Mutating a nanobody against a Bacillales DUF1259 protein

The target, a DUF1259 domain-containing protein from Bacillales: MGKVKAKAKASPQFRRLCNRFSAILGGTEHEITRGPVCFVSRNRKFNASILGRKTTSPLVRYQLFSFESLNSSGRALCLGETALFQNQVNRLLSNLRKNGIKVTAVHNHWLFDNPRLMYIHWESIDNPIAFARKVKRSIAFLG

The starting nanobody: QVQLQESGGGLVQPGGSLRLSCAASGTDYAFVFAGWYRQAPGKERELVASILLKKTTHYAESVEGRFTISRDNVKNTLYLQMNSLKPEDTAMYYCRDERSGSWGQGTQVTVSS

The two are predicted to dock like this:
């Protein structure tokens, strides 16, 4: 398989890989952008409020995953992030680290949320299918 | 580094339609997470619509059913189709790429008879 240039259109093989990546992660939707980059999102379902107002906004309740820079050996830059509750952070961090995935950021997005919402981010260089399986196992307890 | 430019605003009578566009440069994948905002004179800027990828949308109650947000990831462009416009929709409209935090310069929409 030849190299894909940074701005080239996705090959049929890349599209099939993105479809499978999304299926493993349970994506609500996925798309391929220029690069190519495979993006997958999941809609979380949990109750939360910000400034005393209930919210279902995708700005609040999302999970987002991607891979890009797929090389001829089948390895890519794989990224992920999820909204979660404060008391779930250390467990997800441990699960990701047990699978060799680097955790890069843990922070809040909102000042006046209830319950307290946190966002955790991770990165890896990996085969995208292997990465998807590791992440699926890691985040399964979130629901 | 991400640069955004709105277009498509203008003067329209109540009940009319406009289609706003926002073109992005400086990145290969703008608007993966994006929104349209508006600001009327003397008011705070408010979210009008947001989109995650292609299908996950959110609308302000005042525009739901009348406005449609969409994007074209090949053209790197975000759209807002505005139908059944009302004088209350008069505002400067801004696009935002939510991941980069970049804003456009705005396009004026004026709805008056």
């Amino acid at each position: 398989m030849g190299k894909v240039k940074a701005k080239a259109k996705a090959s049929p093989q890349f599209r099939r890989l993105c479809n499978r990546f999304s299926a493993i992660l349970g994506g609500t939707e996925h798309e391929i952008t220029r690069g190519p980059v495979c993006f997958v999102s999941r809609n979380r379902k949990f109750n939360a409020s910000i400034l005393g107002r209930k919210t279902t906004s995708p700005l609040v309740r999302y999970q987002l995953f991607s891979f890009e820079s797929l090389n001829s050996s089948g390895r890519a830059l794989c990224l992920g992030e999820t909204a979660l509750f404060q008391n779930q952070v250390n467990r997800l961090l441990s699960n990701l680290r047990k699978n060799g995935i680097k955790v890069t950021a843990v922070h809040n997005h909102w000042l006046f949320d209830n319950p307290r919402l946190m966002y955790i981010h991770w990165e890896s260089i990996d085969n995208p299918i292997a990465f998807a399986r590791k992440v699926k196992r890691s985040i399964a307890f979130l629901g | 580094q991400v640069q955004l430019q709105e277009s498509g605003g203008g003067l329209v009578q109540p009940g009319g339609s406009l289609r706003l566009s926002c073109a992005a440069s400086g990145t290969d994948y703008a608007f993966v997470f994006a929104g349209w905002y508006r600001q009327a004179p003397g008011k705070e800027r408010e979210l009008v619509a947001s989109i995650l990828l292609k299908k996950t949308t959110h609308y302000a109650e005042s525009v739901e059913g009348r406005f449609t947000i969409s994007r074209d990831n090949v053209k790197n462009t975000l759209y807002l189709q505005m139908n059944s416009l009302k004088p209350e929709d008069t505002a400067m409209y801004y696009c935002r790429d939510e991941r980069s935090g970049s804003w456009g310069q705005g396009t004026q929409v004026t709805v008056s008879s």

The site combines target strands, bearing acidic E29 and E31 and hydrophobic F39, Y62 and L64, with a loop containing S57, P58 and L59. Numbering is sequential along each chain, without an antibody scheme, and every mutation is in the binder. All structures here are predicted, and the outcomes are computed from them, not measured. Each round is compared with the parent sequence, the best design so far.

Round 1 pairs F33I in CDR1 with T56Y in CDR2. Binder F33 rests on target P58 and L59, while binder T56 touches that proline and hydrogen bonds to target E29. Predicted affinity increases, and both mutations are kept. I33 now meets target Y62 and L64. Y56 gives up target E29 but lies against target N43, S57 and P58, hydrogen bonding to the target's R61 and T56 backbone. Binder S50 also gains a hydrogen bond to target S57. A better fit around the loop may be responsible, though neither mutation can be credited alone.

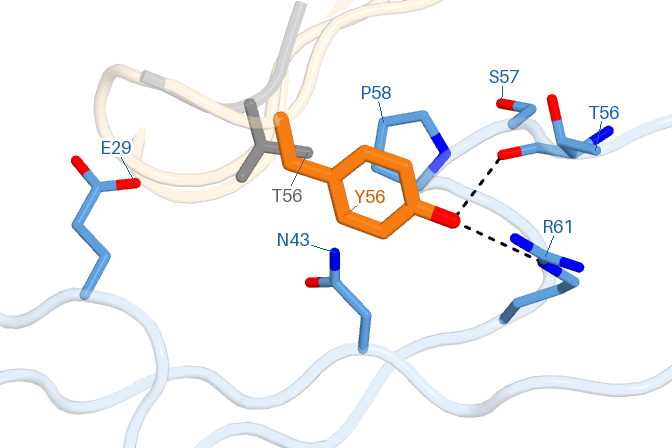
Binder T56Y near target E29, N43, P58 and R61, with the old side chain gray, the new one orange and target residues blue. Dashes in these pictures mark polar contacts in a single prediction; the text follows the consensus of the predictions, so the two can differ.

Round 2 combines Y56N and H58F in CDR2 with R99H in CDR3. Y56 holds the contacts just described, H58 touches target S57, and R99 touches target L64 and forms a salt bridge with target E81. The variant ranks higher and becomes the parent sequence. N56 hydrogen bonds to target N43 and still touches P58, F58 stays against target S57, and H99 hydrogen bonds to target E81. Binder I33 trades target L64 for L59. The salt bridge seems dispensable, but the contacts do not single out a cause for the gain.

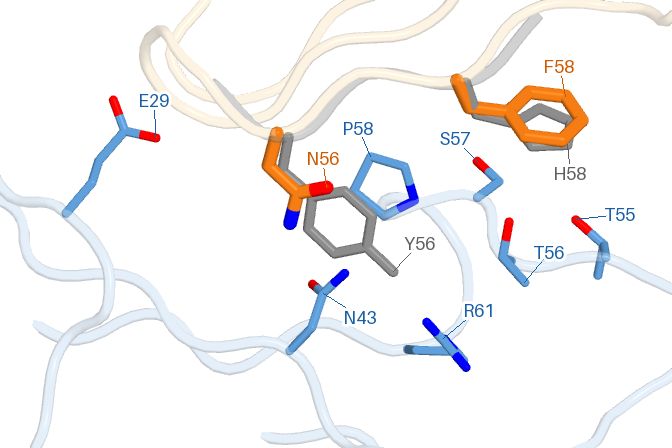
Y56N and H58F beside target N43, S57, P58 and R61.

Round 3 introduces V32T, F58I and E98L. V32 in CDR1 sits against target F39 and L64, F58 against target S57, and E98 in CDR3 against target L59. Predicted affinity is far lower, so the parent sequence stands. The nanobody cannot be placed reliably on the target. A hydroxyl on a hydrophobic patch could be costly, but the other mutations may matter as much.

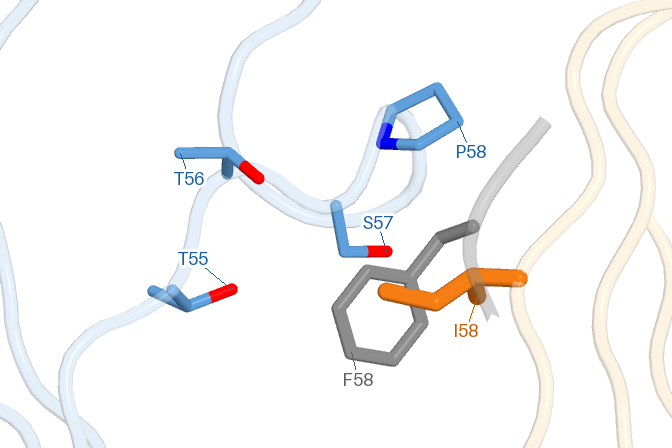
F58I beside target T55, T56, S57 and P58.

Round 4 tries S50Y and E98D. Both original residues touch target L59, and S50, in CDR2, also hydrogen bonds to target S57. The pair ranks far lower and is dropped, with no dependable model of the complex. Tyrosine may be too large for the space serine occupies against the loop.

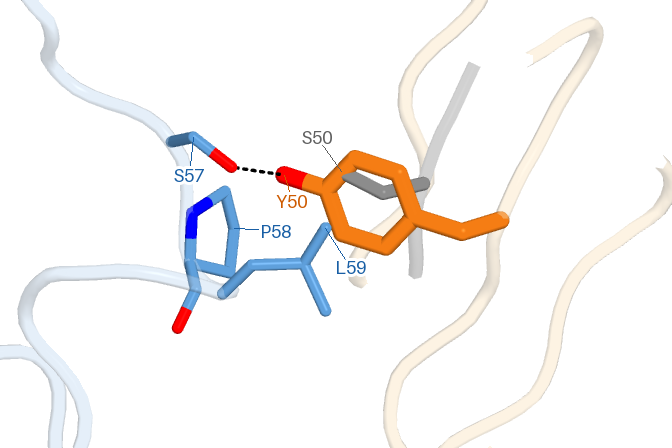
S50Y beside target S57, P58 and L59.

Round 5 makes E98D alone, shortening the side chain that touches target L59. Predicted binding is essentially unchanged, and the parent sequence keeps E98. Aspartate only grazes the leucine, so this contact appears to matter little. The result also points to S50Y as the likely cause of the previous loss.

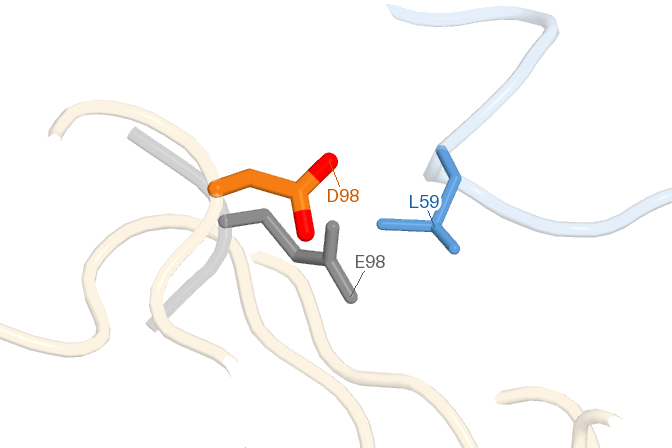
E98D beside target L59.

Round 6 brings together D28S, S50Q and L53S. D28 in CDR1 brushes target R34, S50 holds the target loop, and L53 in CDR2 lies across target E29, H30, E31, F39, V40 and S41. Predicted binding is sharply reduced, and the set is discarded. No trustworthy pose emerges. Serine probably cannot cover the broad strand surface that leucine does, although glutamine could also crowd the loop.

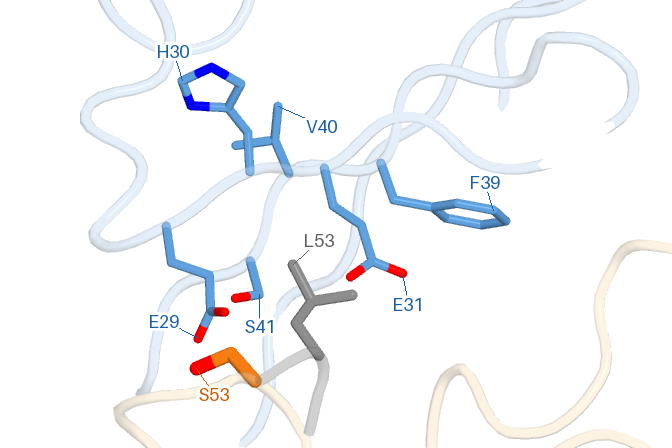
L53S overlaid on the parent's pose, with target E29, H30, E31, F39, V40 and S41.

Round 7, N56T, restores the starting residue where asparagine contacts target N43 and P58. The variant ranks about level, and N56 stays. Threonine keeps the proline contact and hydrogen bonds to target E29, suggesting that one small polar residue can replace another here by finding a different partner.

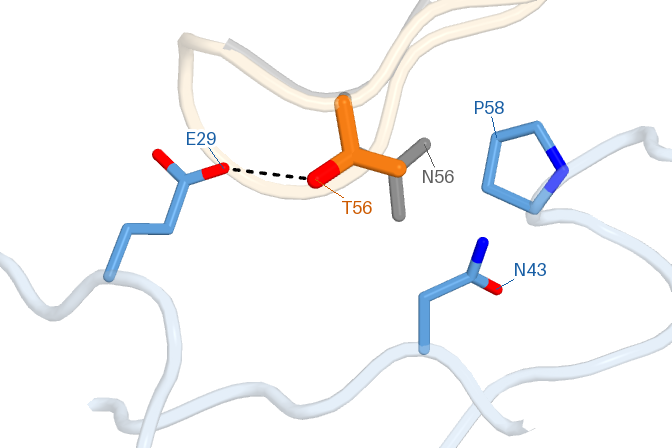
N56T among target E29, N43 and P58.

Round 8 tests V32I, S50Y and F58L. V32 touches target F39 and L64, while S50 and F58 both meet target S57. This combination badly underperforms in silico and is set aside. Its placement is uncertain, so new contacts cannot be read. S50Y is already suspect, which leaves little to conclude about the other two.

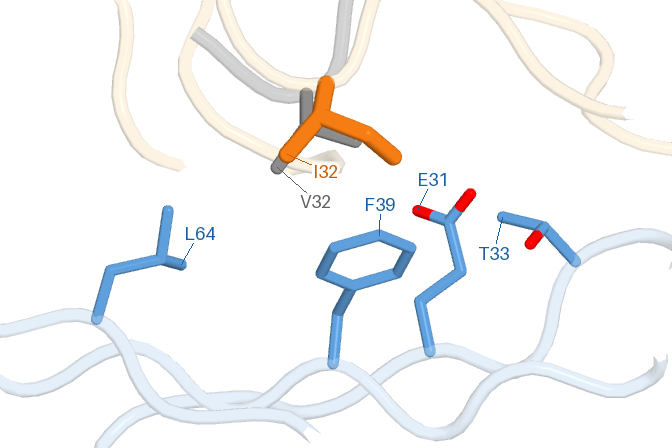
V32I near target E31, T33, F39 and L64.

Round 9 makes the single mutation Y29W in CDR1, where tyrosine lies on target T33, V37 and F39. Predicted affinity is higher, and W29 joins the parent sequence. Tryptophan retains target T33 and F39 but not V37, and binder H99 loses its hydrogen bond to target E81. The contacts alone do not explain the gain, though the larger ring may cover this largely nonpolar surface more effectively.

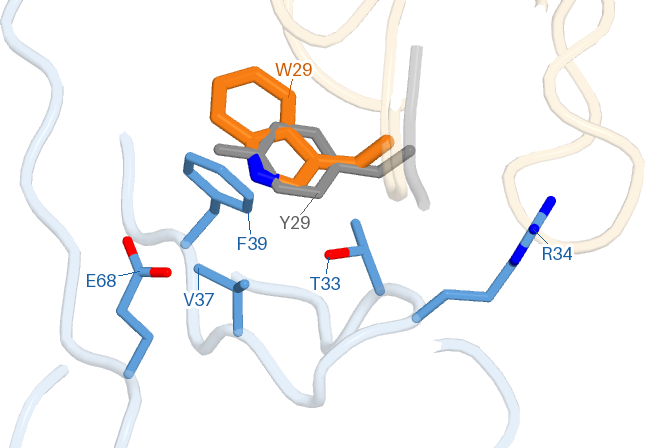
Y29W near target T33, R34, V37 and F39.

Round 10 uses V32F to enlarge the residue sitting on target F39 and L64. Predicted affinity decreases steeply, and valine is retained. No convincing complex is modelled. With only one mutation, the loss belongs to this position, and the likely reason is that a phenyl ring, however hydrophobic, does not fit.

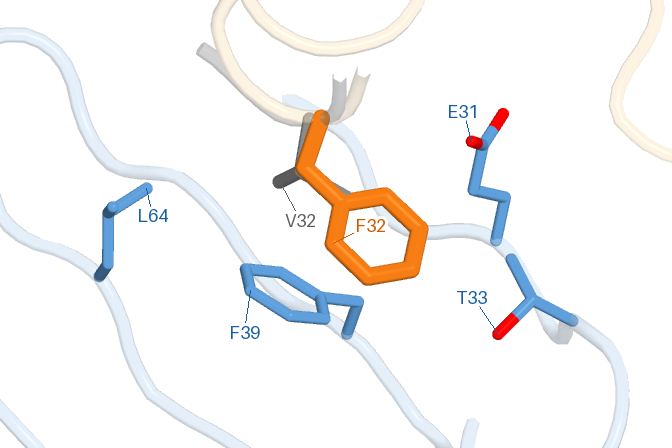
V32F near target E31, T33, F39 and L64.

Round 11 couples D28T with L52P. D28 makes only glancing contact with target R34, whereas L52 in CDR2 rests against target S41 and P58. The variant ranks far below the parent sequence and is not kept. Its binding geometry is unresolved. Proline removes a backbone hydrogen bond donor and could distort CDR2, making it the more plausible cause.

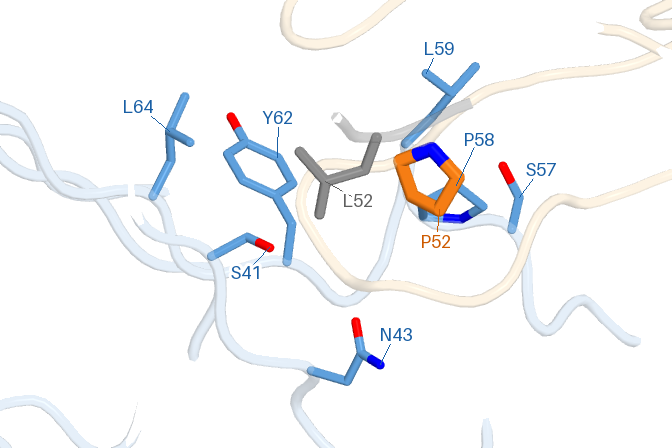
L52P overlaid on the parent's pose, near target S41, P58 and L64.

Round 12 trims two side chains with I33V and N56G. I33 touches target L59 and Y62, and N56 now touches just target P58. Predicted binding is greatly reduced, and neither mutation is carried forward. V33 scarcely reaches target L59 and L64, and G56 only skims target E29 and P58. Looser packing at both positions probably contributes, and glycine may also make CDR2 more flexible.

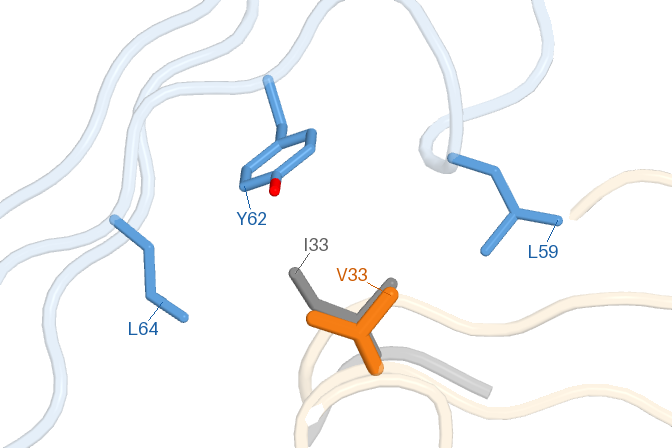
I33V beside target L59, Y62 and L64.

Round 13 makes L53K, replacing the leucine that spans target E29, H30, E31, F39 and S41. Predicted affinity is much lower, so leucine remains. The prediction offers no reliable arrangement of the two proteins. Nearby glutamates might seem to invite a positive charge, but this spot apparently needs a branched hydrophobic group against target F39 and the neighboring strand.

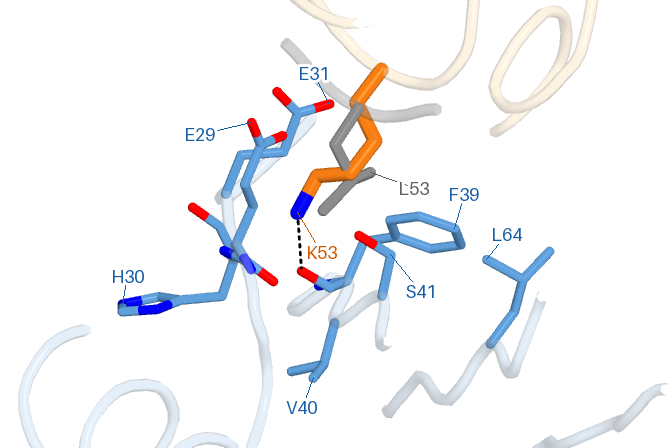
L53K among target E29, H30, E31, F39 and S41.

Round 14 applies D28F, L53S and K55E. D28 is at the fringe near target R34, L53 covers the strands, and K55 in CDR2 lies against target E29 and makes a backbone hydrogen bond with it. The trio ranks far lower and is rejected, with no credible pose. Losing leucine is again a likely cost, and E55 may add repulsion from target E29.

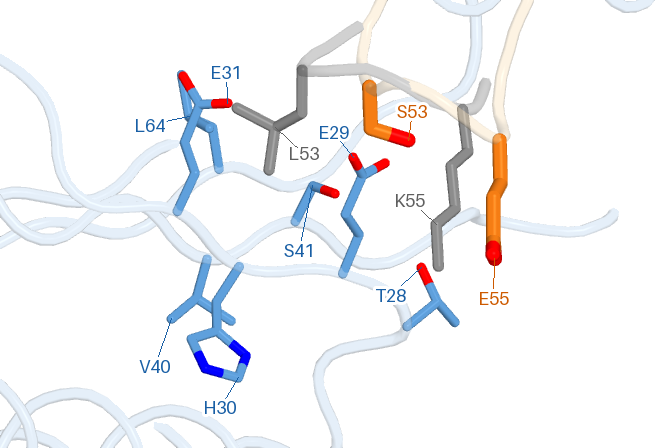
L53S and K55E overlaid on the parent's pose, near target E29, H30, E31 and S41.

Round 15 joins the reversion W29Y to N56K. W29 touches target T33 and F39, and N56 touches target P58. Predicted affinity decreases, leaving the parent sequence in place. Y29 regains target V37, and K56 lies against target N43 and P58 but brings its positive charge close to target R61. Both that repulsion and the loss of tryptophan may count, despite hydrogen bonds recovered by binder N73 and H99.

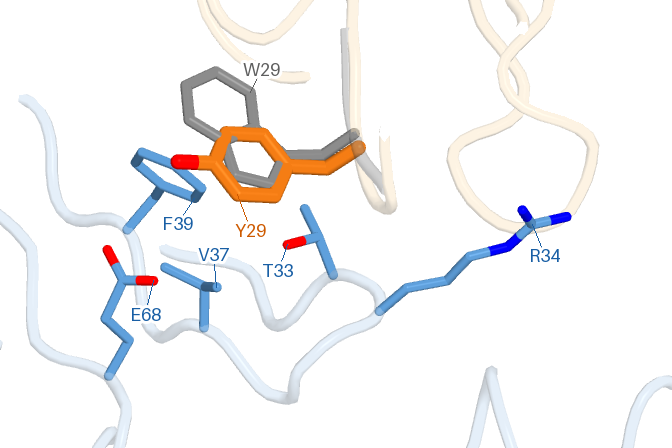
W29Y near target T33, R34, V37 and F39.

Round 16 tries V32D and F58L, changing the valine on target F39 and L64 and the ring on target S57. Predicted binding is strongly reduced, and both are dropped. The complex is too uncertain to inspect. Burying a carboxylate against hydrophobic residues would be costly, though a contribution from F58L cannot be excluded.

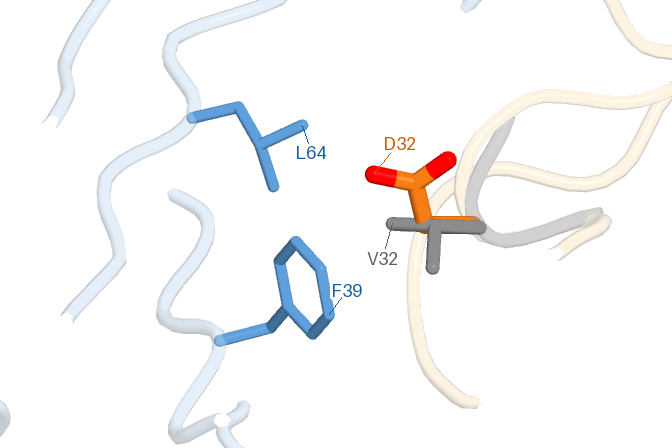
V32D overlaid on the parent's pose, with target F39 and L64.

Round 17 combines D28R, V32I and L52F. D28 lightly touches target R34, V32 meets target F39 and L64, and L52 meets target S41 and P58. The design underperforms in silico by a wide margin and is not adopted. It has no well-defined placement. Enlarging two interface side chains may overfill the site, and R28 could repel target R34.

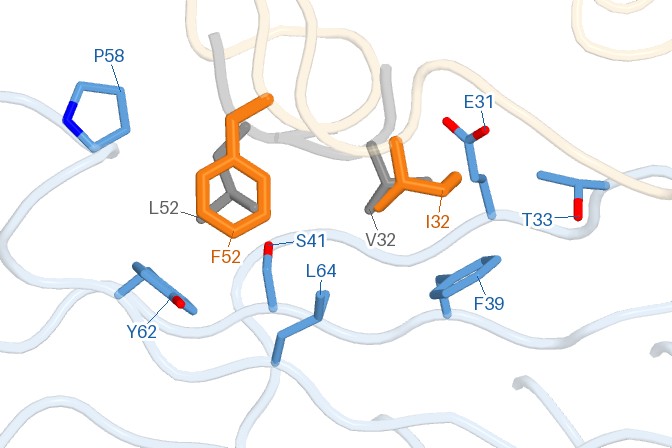
L52F and V32I near target F39, S41, P58 and L64.

Round 18 pairs L52H with F58L, at residues touching target S41 and P58, and target S57, respectively. Predicted affinity falls far below that of the parent sequence, which is retained. No reliable pose is found. Histidine may be too polar or the wrong shape for leucine's place, but the two effects cannot be separated.

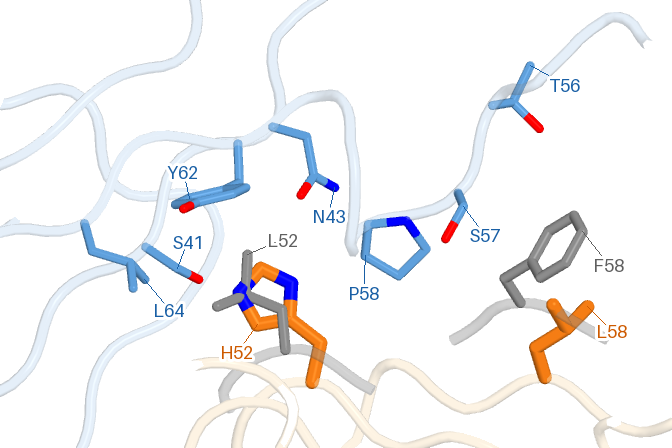
L52H and F58L near target S41, S57, P58 and Y62.

The best design is the one from round 9, carrying Y29W, F33I, T56N, H58F and R99H. It ranks far higher than the start, and its interface is predicted with moderate confidence.

Its sequence: QVQLQESGGGLVQPGGSLRLSCAASGTDWAFVIAGWYRQAPGKERELVASILLKKNTFYAESVEGRFTISRDNVKNTLYLQMNSLKPEDTAMYYCRDEHSGSWGQGTQVTVSS

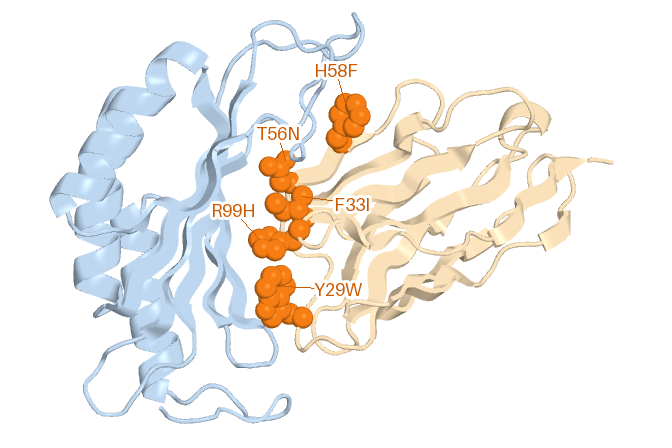
The final complex, with the target pale blue, the binder pale orange and side chains that differ from the start as orange spheres.

Against this target, the predictions favor closely sized hydrophobic side chains around target F39: tryptophan at binder position 29, valine at 32 and leucine at 53, each supported by a single-mutation comparison. Less directly, they favor binder I33 against target L59 and Y62, L52 against target S41 and P58, and a small S50 and aromatic F58 beside target S57. In the model, backbone hydrogen bonds link binder K54 and K55 to target E29, and binder R71 forms a salt bridge with target E31. Binder position 56 accepts asparagine or threonine, and 98 either acidic residue. The predictions argue against an aromatic ring at 32 or 50 and lysine at 53. More tentatively, they discourage polar residues at 32, serine at 53, replacing L52, and shrinking 33 and 56 together.